# Fitting a minibinder into the groove of a fimbrial adhesion domain

An exposed β-strand edge poses a double chemical problem. Its backbone amides and carbonyls need hydrogen-bond partners, while the side chains alongside it, some oily and some charged, need compatible neighbours. The target here, a fimbrial-type adhesion domain-containing protein from Enterobacterales, presents several such edges to a 69-residue minibinder.

Target sequence: MFIRSWLYIAIGVIPILAHAQTGNITPGSLSMKGELIEAACVIDPLYREQWIEFGNISARDIAQGSGVLLTKNFNIKLTGCALASVIKPGSYYHSANVTFTGIPDSSDNQLLAIDGEARGFAIQLADTHGEILTLGKNTPDYALMDGDNILNFSASLVSTGRNIRAGDFYATARFFMDYL

Starting binder: SRLRLLFNPSNYGYELSMTNPYLEPSVEVKKKDGYYEVTITFTNQKTGVVKEVVLPLKLGDTREVTVEL

Computed backbone of the complex, before any changes:
Amino acid sequence: MFIRSWLYIAIGVIPILAHAQTGNITPGSLSMKGELIEAACVIDPLYREQWIEFGNISARDIAQGSGVLLTKNFNIKLTGCALASVIKPGSYYHSANVTFTGIPDSSDNQLLAIDGEARGFAIQLADTHGEILTLGKNTPDYALMDGDNILNFSASLVSTGRNIRAGDFYATARFFMDYL
Amino acid sequence: SRLRLLFNPSNYGYELSMTNPYLEPSVEVKKKDGYYEVTITFTNQKTGVVKEVVLPLKLGDTREVTVEL
Repeated sequence: MFIRSWLYIAIGVIPILAHAQTGNITPGSLSMKGELIEAACVIDPLYREQWIEFGNISARDIAQGSGVLLTKNFNIKLTGCALASVIKPGSYYHSANVTFTGIPDSSDNQLLAIDGEARGFAIQLADTHGEILTLGKNTPDYALMDGDNILNFSASLVSTGRNIRAGDFYATARFFMDYL
Repeated sequence: SRLRLLFNPSNYGYELSMTNPYLEPSVEVKKKDGYYEVTITFTNQKTGVVKEVVLPLKLGDTREVTVEL
């Protein structure tokens, strides 16, 4: 990365890494399958970056021993939804789904990993219909109407079955929209 | 303690398959005359290595891109 030497080497496709022998270190692999879509809605600017506060995780919460420690609701507001397709006249969008991505928990790849001082926990995402949402996979399709729409979700801090340690944590998830 | 949720603002919807959880993609879409320029930037957050792929696409086009970082 150029940031270490504070200069970007903007050579994205040709291996700047000319035959580096890395015997015990294997580069990661990423495959992306994507589609350039017509976006039927605009994400409300206030919903494009959200912080969901879990507060401090107390020893009392841990001692009570449930698998789910704390649940917080959040939503995604879609505005200006125009369901009539412009690029396919006569066609209509009926629904949207969301794909959440992030670093998965090492013990359960459906769960979002946390970082920081807390240990033994991860974040479970769900919709209001009770569907547990898997990282990197589309959610169920949610019906849309013209104009404004709100998609509702929850984030739960759950025990992974590993050694538990209280403390602060943070996590990051990204999301993107699909229209069908 | 907190969770950060970040919207990916591009209209390039994608699915990922990766062997290294520190790889992070970023997508930018620019409208050009008659097509869209889709720039995908892959960053290995552990090593700091970056790779960029630029695709000229039209609405409805699909692509599969594989990178090693």

All structures and outcomes described here are computed predictions that have not been tested in the laboratory.

In the starting design, the binder's first strand lies in a groove, pairing with target residues 48–55 on one side and 169–175 on the other. Its second and sixth strands flank another target segment, roughly residues 28–37. Below, target residues are always labelled as such, and all others belong to the binder. Each variant is made from the best design so far and compared with it.

## 1. F7Y+E64R

The variant F7Y+E64R is expected to reduce affinity greatly. In the starting design, F7 ends the first strand and rests against target I43, R48, F175 and F176, while E64 on the sixth strand hydrogen-bonds to target S31. The variant cannot be placed reliably on the target, so its contacts are unknown and neither substitution can be singled out.

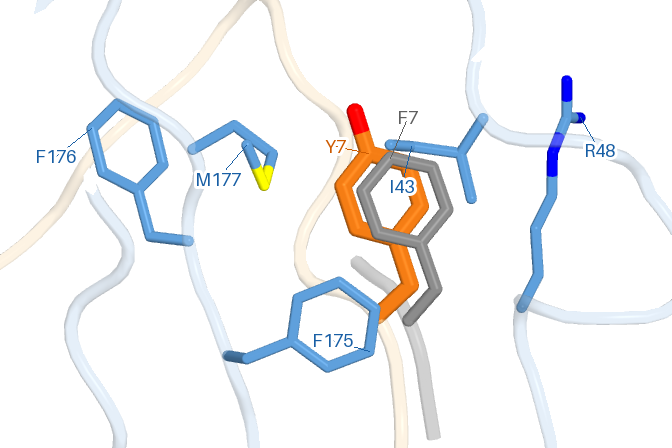
F7Y beside target I43, R48, F175 and F176, with the old side chain gray, the new one orange and target residues blue. Here and below, any dashes link polar atoms that lie close in one sampled model; the text goes by what most predictions agree on, which may be fewer bonds.

## 2. R2K+R4K

Together, R2K+R4K are expected to enhance affinity. Both first-strand positions keep their backbone pairing and their contact with target W51. K2 additionally reaches target Y170, and K4 lies against target E49 without the salt bridge that arginine makes. Charge is conserved, and these modest changes do not clearly explain the gain. Both lysines are carried forward.

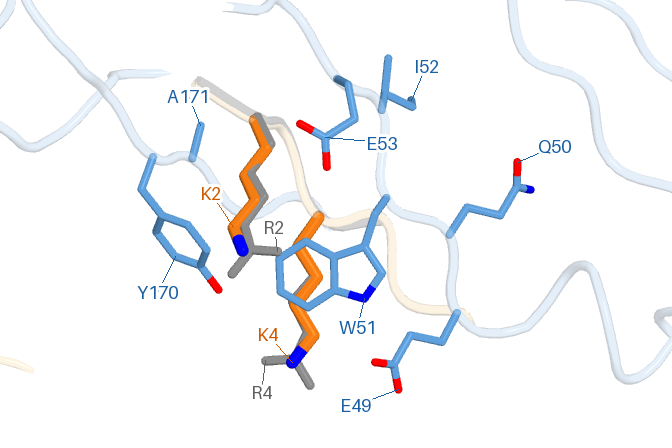
R2K+R4K with target E49, W51, E53 and Y170.

## 3. E64K

Reversing a charge with E64K is predicted to reduce affinity. The glutamate hydrogen-bonds to target S31, whereas lysine only grazes target S31, M32 and K33. T66 picks up a bond to target S31, but L16 loses touch with target L30. Removing an acceptor and placing a positive charge near a target lysine may both contribute, and E64 stays.

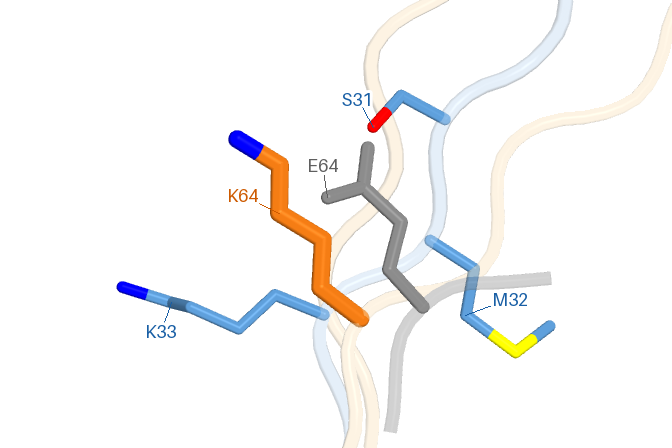
E64K next to target S31, M32 and K33.

## 4. K2Y+L16N

A large reduction in affinity is expected from K2Y+L16N. Y2 keeps target W51 and Y170 as neighbours but loses target E53. On the second strand, L16 sits against target L30 and M32, where the polar asparagine finds no lasting contact. The binder also shifts, breaking the hydrogen bonds from N11 to target I37. Lost hydrophobic packing is a plausible cause, although the two substitutions are not separated.

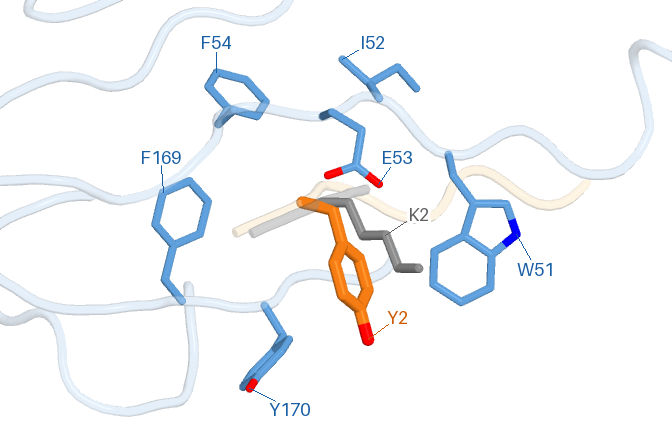
K2Y among target W51, E53, F169 and Y170.

## 5. G13K

G13K is expected to enhance affinity. Glycine at this second-strand position offers only backbone pairing with target E35. Lysine preserves that pairing, lays its side chain against target F176 and forms a salt bridge with target D178. It probably suits the site because its hydrocarbon stem can cover an aromatic surface while its charged tip meets a carboxylate. K13 joins the best design so far.

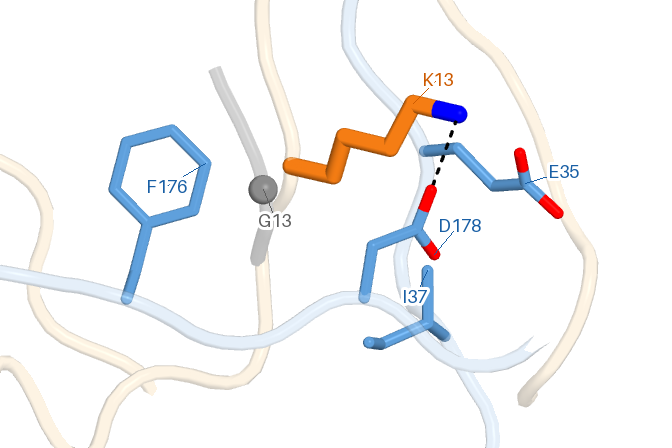
G13K with target E35, I37, F176 and D178.

## 6. F42Y

Adding a hydroxyl through F42Y reduces predicted affinity. F42, on the fourth strand, touches target L30 and M32, and tyrosine retains only the leucine contact. T47 also loses contact with target I25. The hydroxyl may be poorly accommodated among these nonpolar side chains, and phenylalanine is kept.

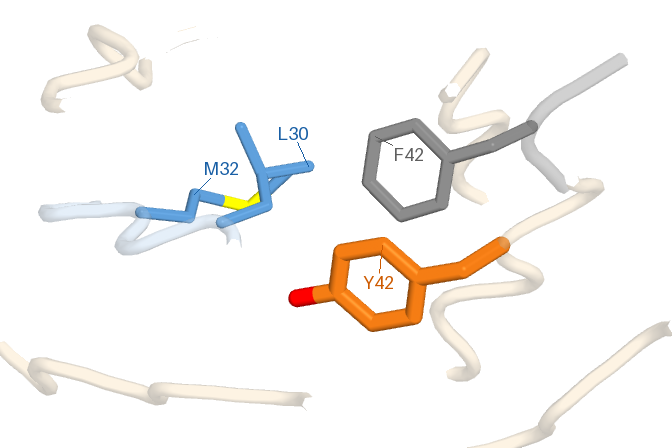
F42Y beside target L30 and M32.

## 7. L16I+L69K

The pair L16I+L69K is expected to reduce affinity. In the best design so far, L16 touches target M32, and isoleucine reaches target L30 as well. At the binder's C-terminus, K69 keeps the backbone bond to target G28 and also leans against that glycine. Nearby contacts rearrange: T19 gains hydrogen bonds to the target backbone, while L23, T47 and T66 lose contacts. This mixed picture offers no clear explanation.

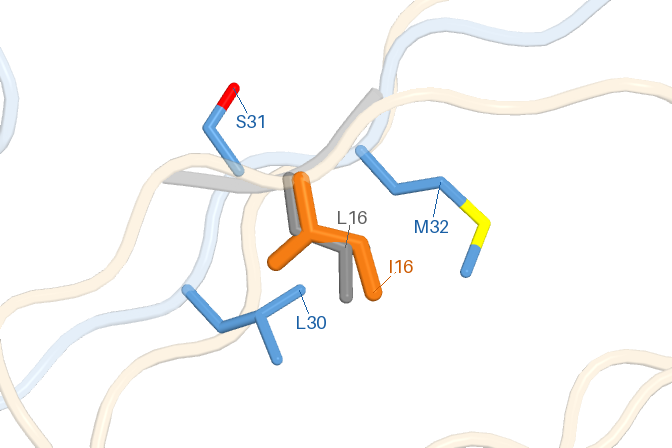
L16I near target L30, S31 and M32, with the old binder superimposed on the new pose.

## 8. T62V+T66D

With T62V+T66D, affinity is predicted to fall. On the sixth strand, valine keeps threonine's contact with target E35 and adds target K33, while D66 hydrogen-bonds to target S31 as T66 does. These contacts do not account for the loss. Aspartate's low preference for β-strands could matter, but its effect is not isolated.

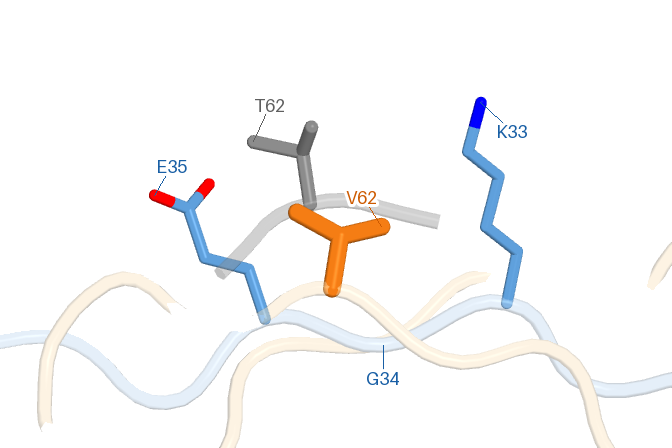
T62V alongside target K33, G34 and E35.

## 9. R63F

R63F is expected to reduce affinity sharply. R63 pairs with target G34 through the sixth-strand backbone. Phenylalanine keeps this bond and adds packing against target M32, G34 and E35, but Y12 loses its own contacts with the latter two. The new ring may be displacing Y12, which illustrates how a contact gained by one residue can come at another's expense.

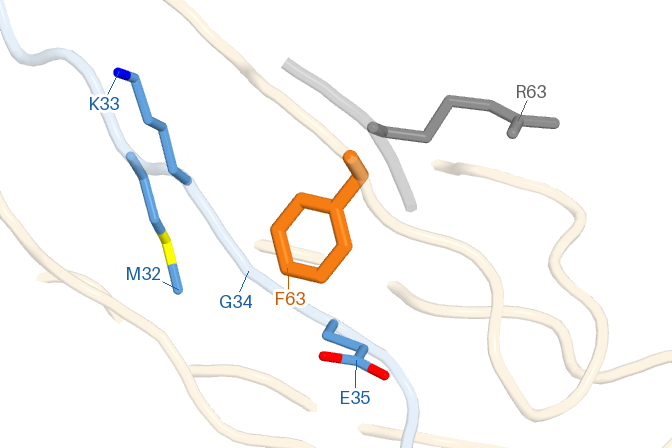
R63F with target M32, K33, G34 and E35.

## 10. S1P+Y12F

Reduced affinity is the prediction for S1P+Y12F. At the start of the first strand, S1 hydrogen-bonds to target F54, G55, D168 and F169. Proline still touches this site, but of those bonds it keeps only the one to target F54. F12 matches tyrosine's packing against target G34, E35 and L36. The lost polar network makes S1P the likelier cause, though it is not tested alone.

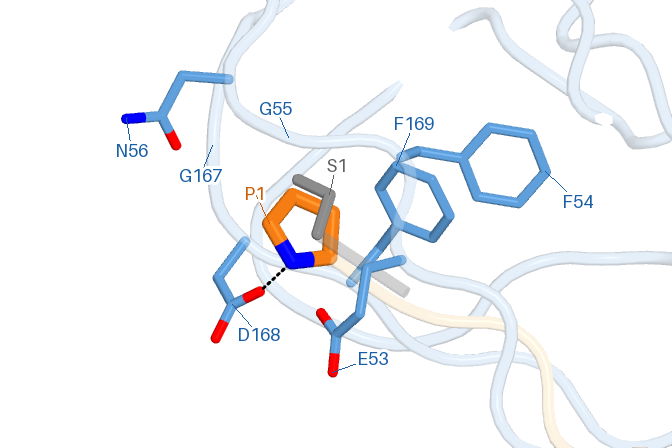
S1P surrounded by target F54, G55, D168 and F169.

## 11. K13L+S17G

The variant K13L+S17G is expected to reduce affinity substantially. Leucine lies against target I37, F176 and D178 but cannot reproduce lysine's salt bridge to the aspartate. G17 retains serine's backbone pairing with target S31. The missing charge pair probably costs something, and a flexible glycine may loosen the second strand as well.

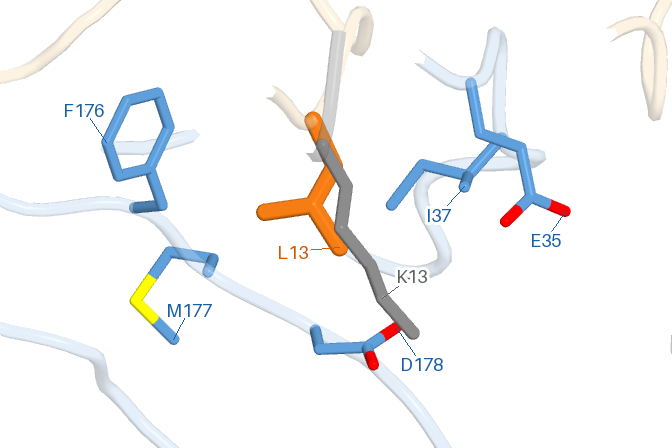
K13L near target E35, I37, F176 and D178.

## 12. L3P+Y36F

Predicted affinity drops steeply with L3P+Y36F. L3 pairs with the backbone of target I52 and nestles among target I52, I123, A171 and T172. Proline loses these contacts and touches target F54 and F169 instead, as the binder shifts and S1 loses part of its anchoring. F36, like tyrosine, rests on target L36. Proline has no amide hydrogen to donate, so disrupted strand pairing is the most plausible explanation.

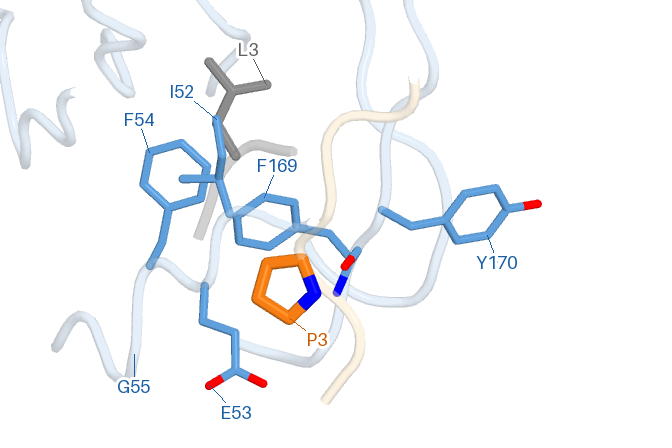
L3P with target I52, F54 and F169, the old binder overlaid on the new pose.

## 13. K2R

Restoring arginine with K2R is expected to leave affinity about the same. Either residue lies against target W51 and E53 and pairs with the backbone of target F169 and A171. Arginine gives up the contact with target Y170, apparently at little cost. The position seems to accept either long, basic side chain, and K2 remains.

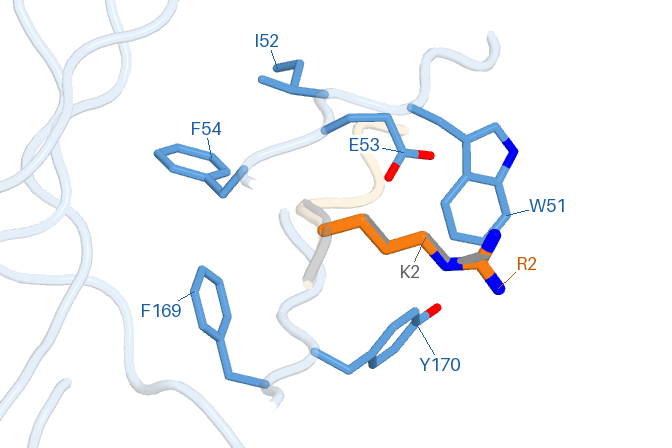
K2R beside target W51, E53, F169 and Y170.

## 14. F7S+N8P

F7S+N8P is expected to enhance affinity. Serine gives up the ring's packing against target I43 and R48, but still touches target F175 and gains a further backbone hydrogen bond to target R48. In the adjoining loop, proline trades asparagine's backbone bond to target F175 for packing against target F176.

The neighbours gain too: P9 meets target R48, and S10 touches target I43 and hydrogen-bonds to the backbone of target C41. A smaller residue followed by a rigid one may let the loop settle closer. Both substitutions are carried forward and share the credit.

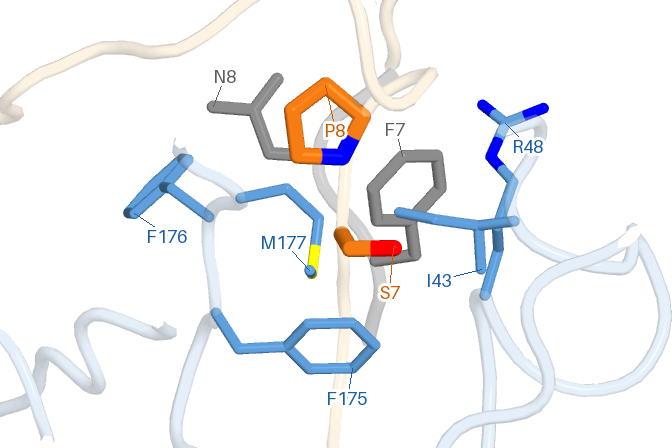
F7S+N8P with target I43, R48, F175 and F176.

## 15. S7G+P8D

Changing the same positions by S7G+P8D is predicted to reduce affinity. Glycine loses serine's contact with target F175 and the additional bond to target R48. D8 still touches target F176 and restores backbone pairing with target F175, yet S10 loses its hold on target C41 and I43. Greater flexibility may be undoing the loop's fit.

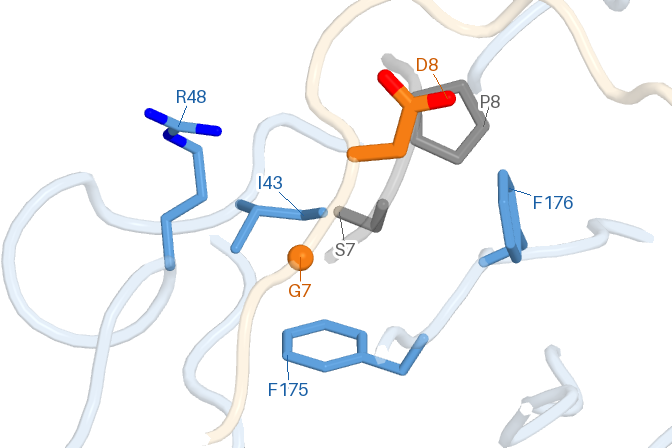
S7G+P8D among target I43, R48, F175 and F176.

## 16. K4R+S10G

Little change in affinity is expected from K4R+S10G. Arginine turns lysine's contact with target E49 into a salt bridge and reaches target Y170. Glycine merely brushes the surface where S10 hydrogen-bonds to target C41 and Y179. A gain may offset a loss, or both effects may be small. K4 and S10 are retained.

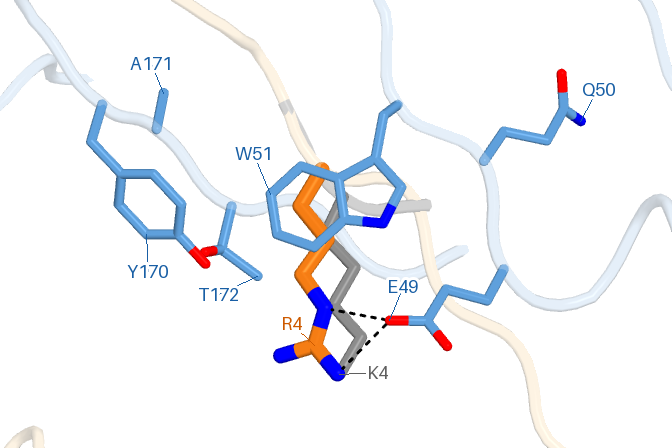
K4R next to target E49, W51 and Y170.

## 17. L5M+L6K

L5M+L6K leaves predicted affinity essentially unchanged. Methionine occupies the same hydrophobic pocket as leucine, lined by target I52, F74, F100, A173 and F175. K6 keeps the backbone pairing but loses leucine's packing against target E49 and R174, while E24 gains a salt bridge to that arginine. Preserving the pocket contacts and strand pairing may explain the tolerance. Neither substitution is adopted.

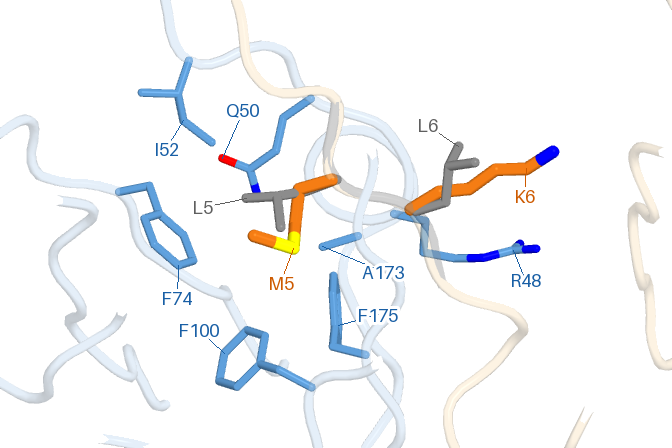
L5M+L6K with target I52, F74, F100, A173 and F175.

## 18. S7G

On its own, S7G is expected to reduce affinity. Glycine keeps the strand pairing with target R48 but loses the additional bond to it and the contact with target F175. Although P8 gains contacts, S10 loses its bond to target C41. Even beside proline, serine appears to position this loop better than glycine does, and S7 stays.

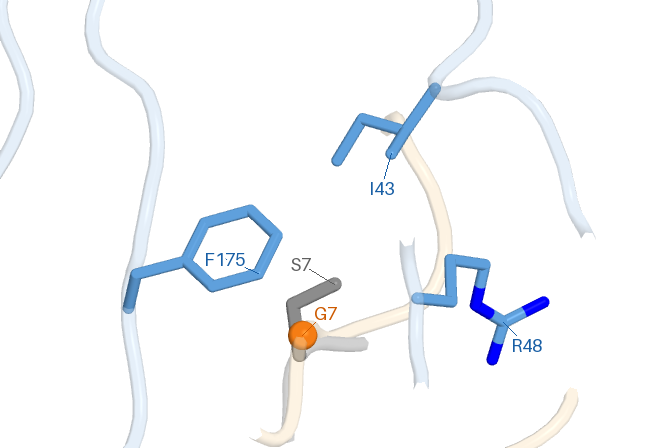
S7G beside target I43, R48 and F175.

## The best design and what the target favors

The best design overall is variant 14, which carries R2K+R4K+F7S+N8P+G13K and is expected to have much higher affinity than the start. Its interface is modelled with confidence.

Final binder: SKLKLLSPPSNYKYELSMTNPYLEPSVEVKKKDGYYEVTITFTNQKTGVVKEVVLPLKLGDTREVTVEL

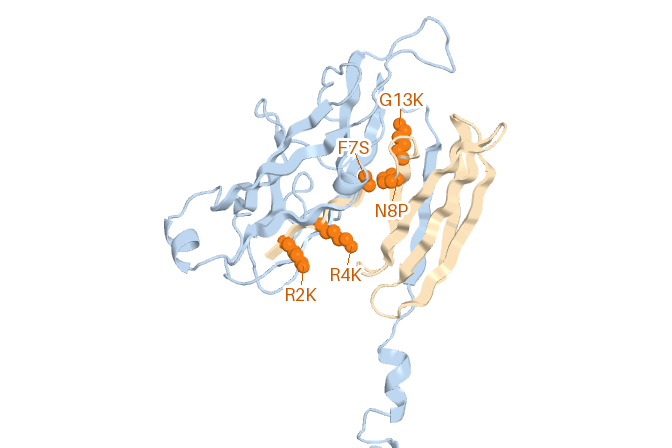
The whole final complex, with the target pale blue, the binder pale orange and side chains that differ from the start as orange spheres.

The predictions favor an unbroken first strand in the target groove, with a hydrogen-bonding serine at position 1 and hydrophobic side chains at 3 and 5. Leucine serves at both, and methionine appears acceptable at 5. Positions 2 and 4 suit lysine or arginine, lying beside target W51 and near target E53 and E49. Where the strand ends, S7 and P8 together are preferred, with S10 reaching target C41.

Along the other target segment, the predictions favor lysine at 13 to span target F176 and D178, nonpolar L16 and F42 near target L30 and M32, and glutamate at 64 to bond with target S31. They also favor keeping R63, with an aromatic ring at 12 against target G34 and E35.

They argue against glycine at 7, tyrosine at 42, phenylalanine at 63 and lysine at 64. With less certainty, because the evidence comes from paired substitutions, they also discourage proline at 1 or 3, a polar residue at 16 and removal of the charge at 13.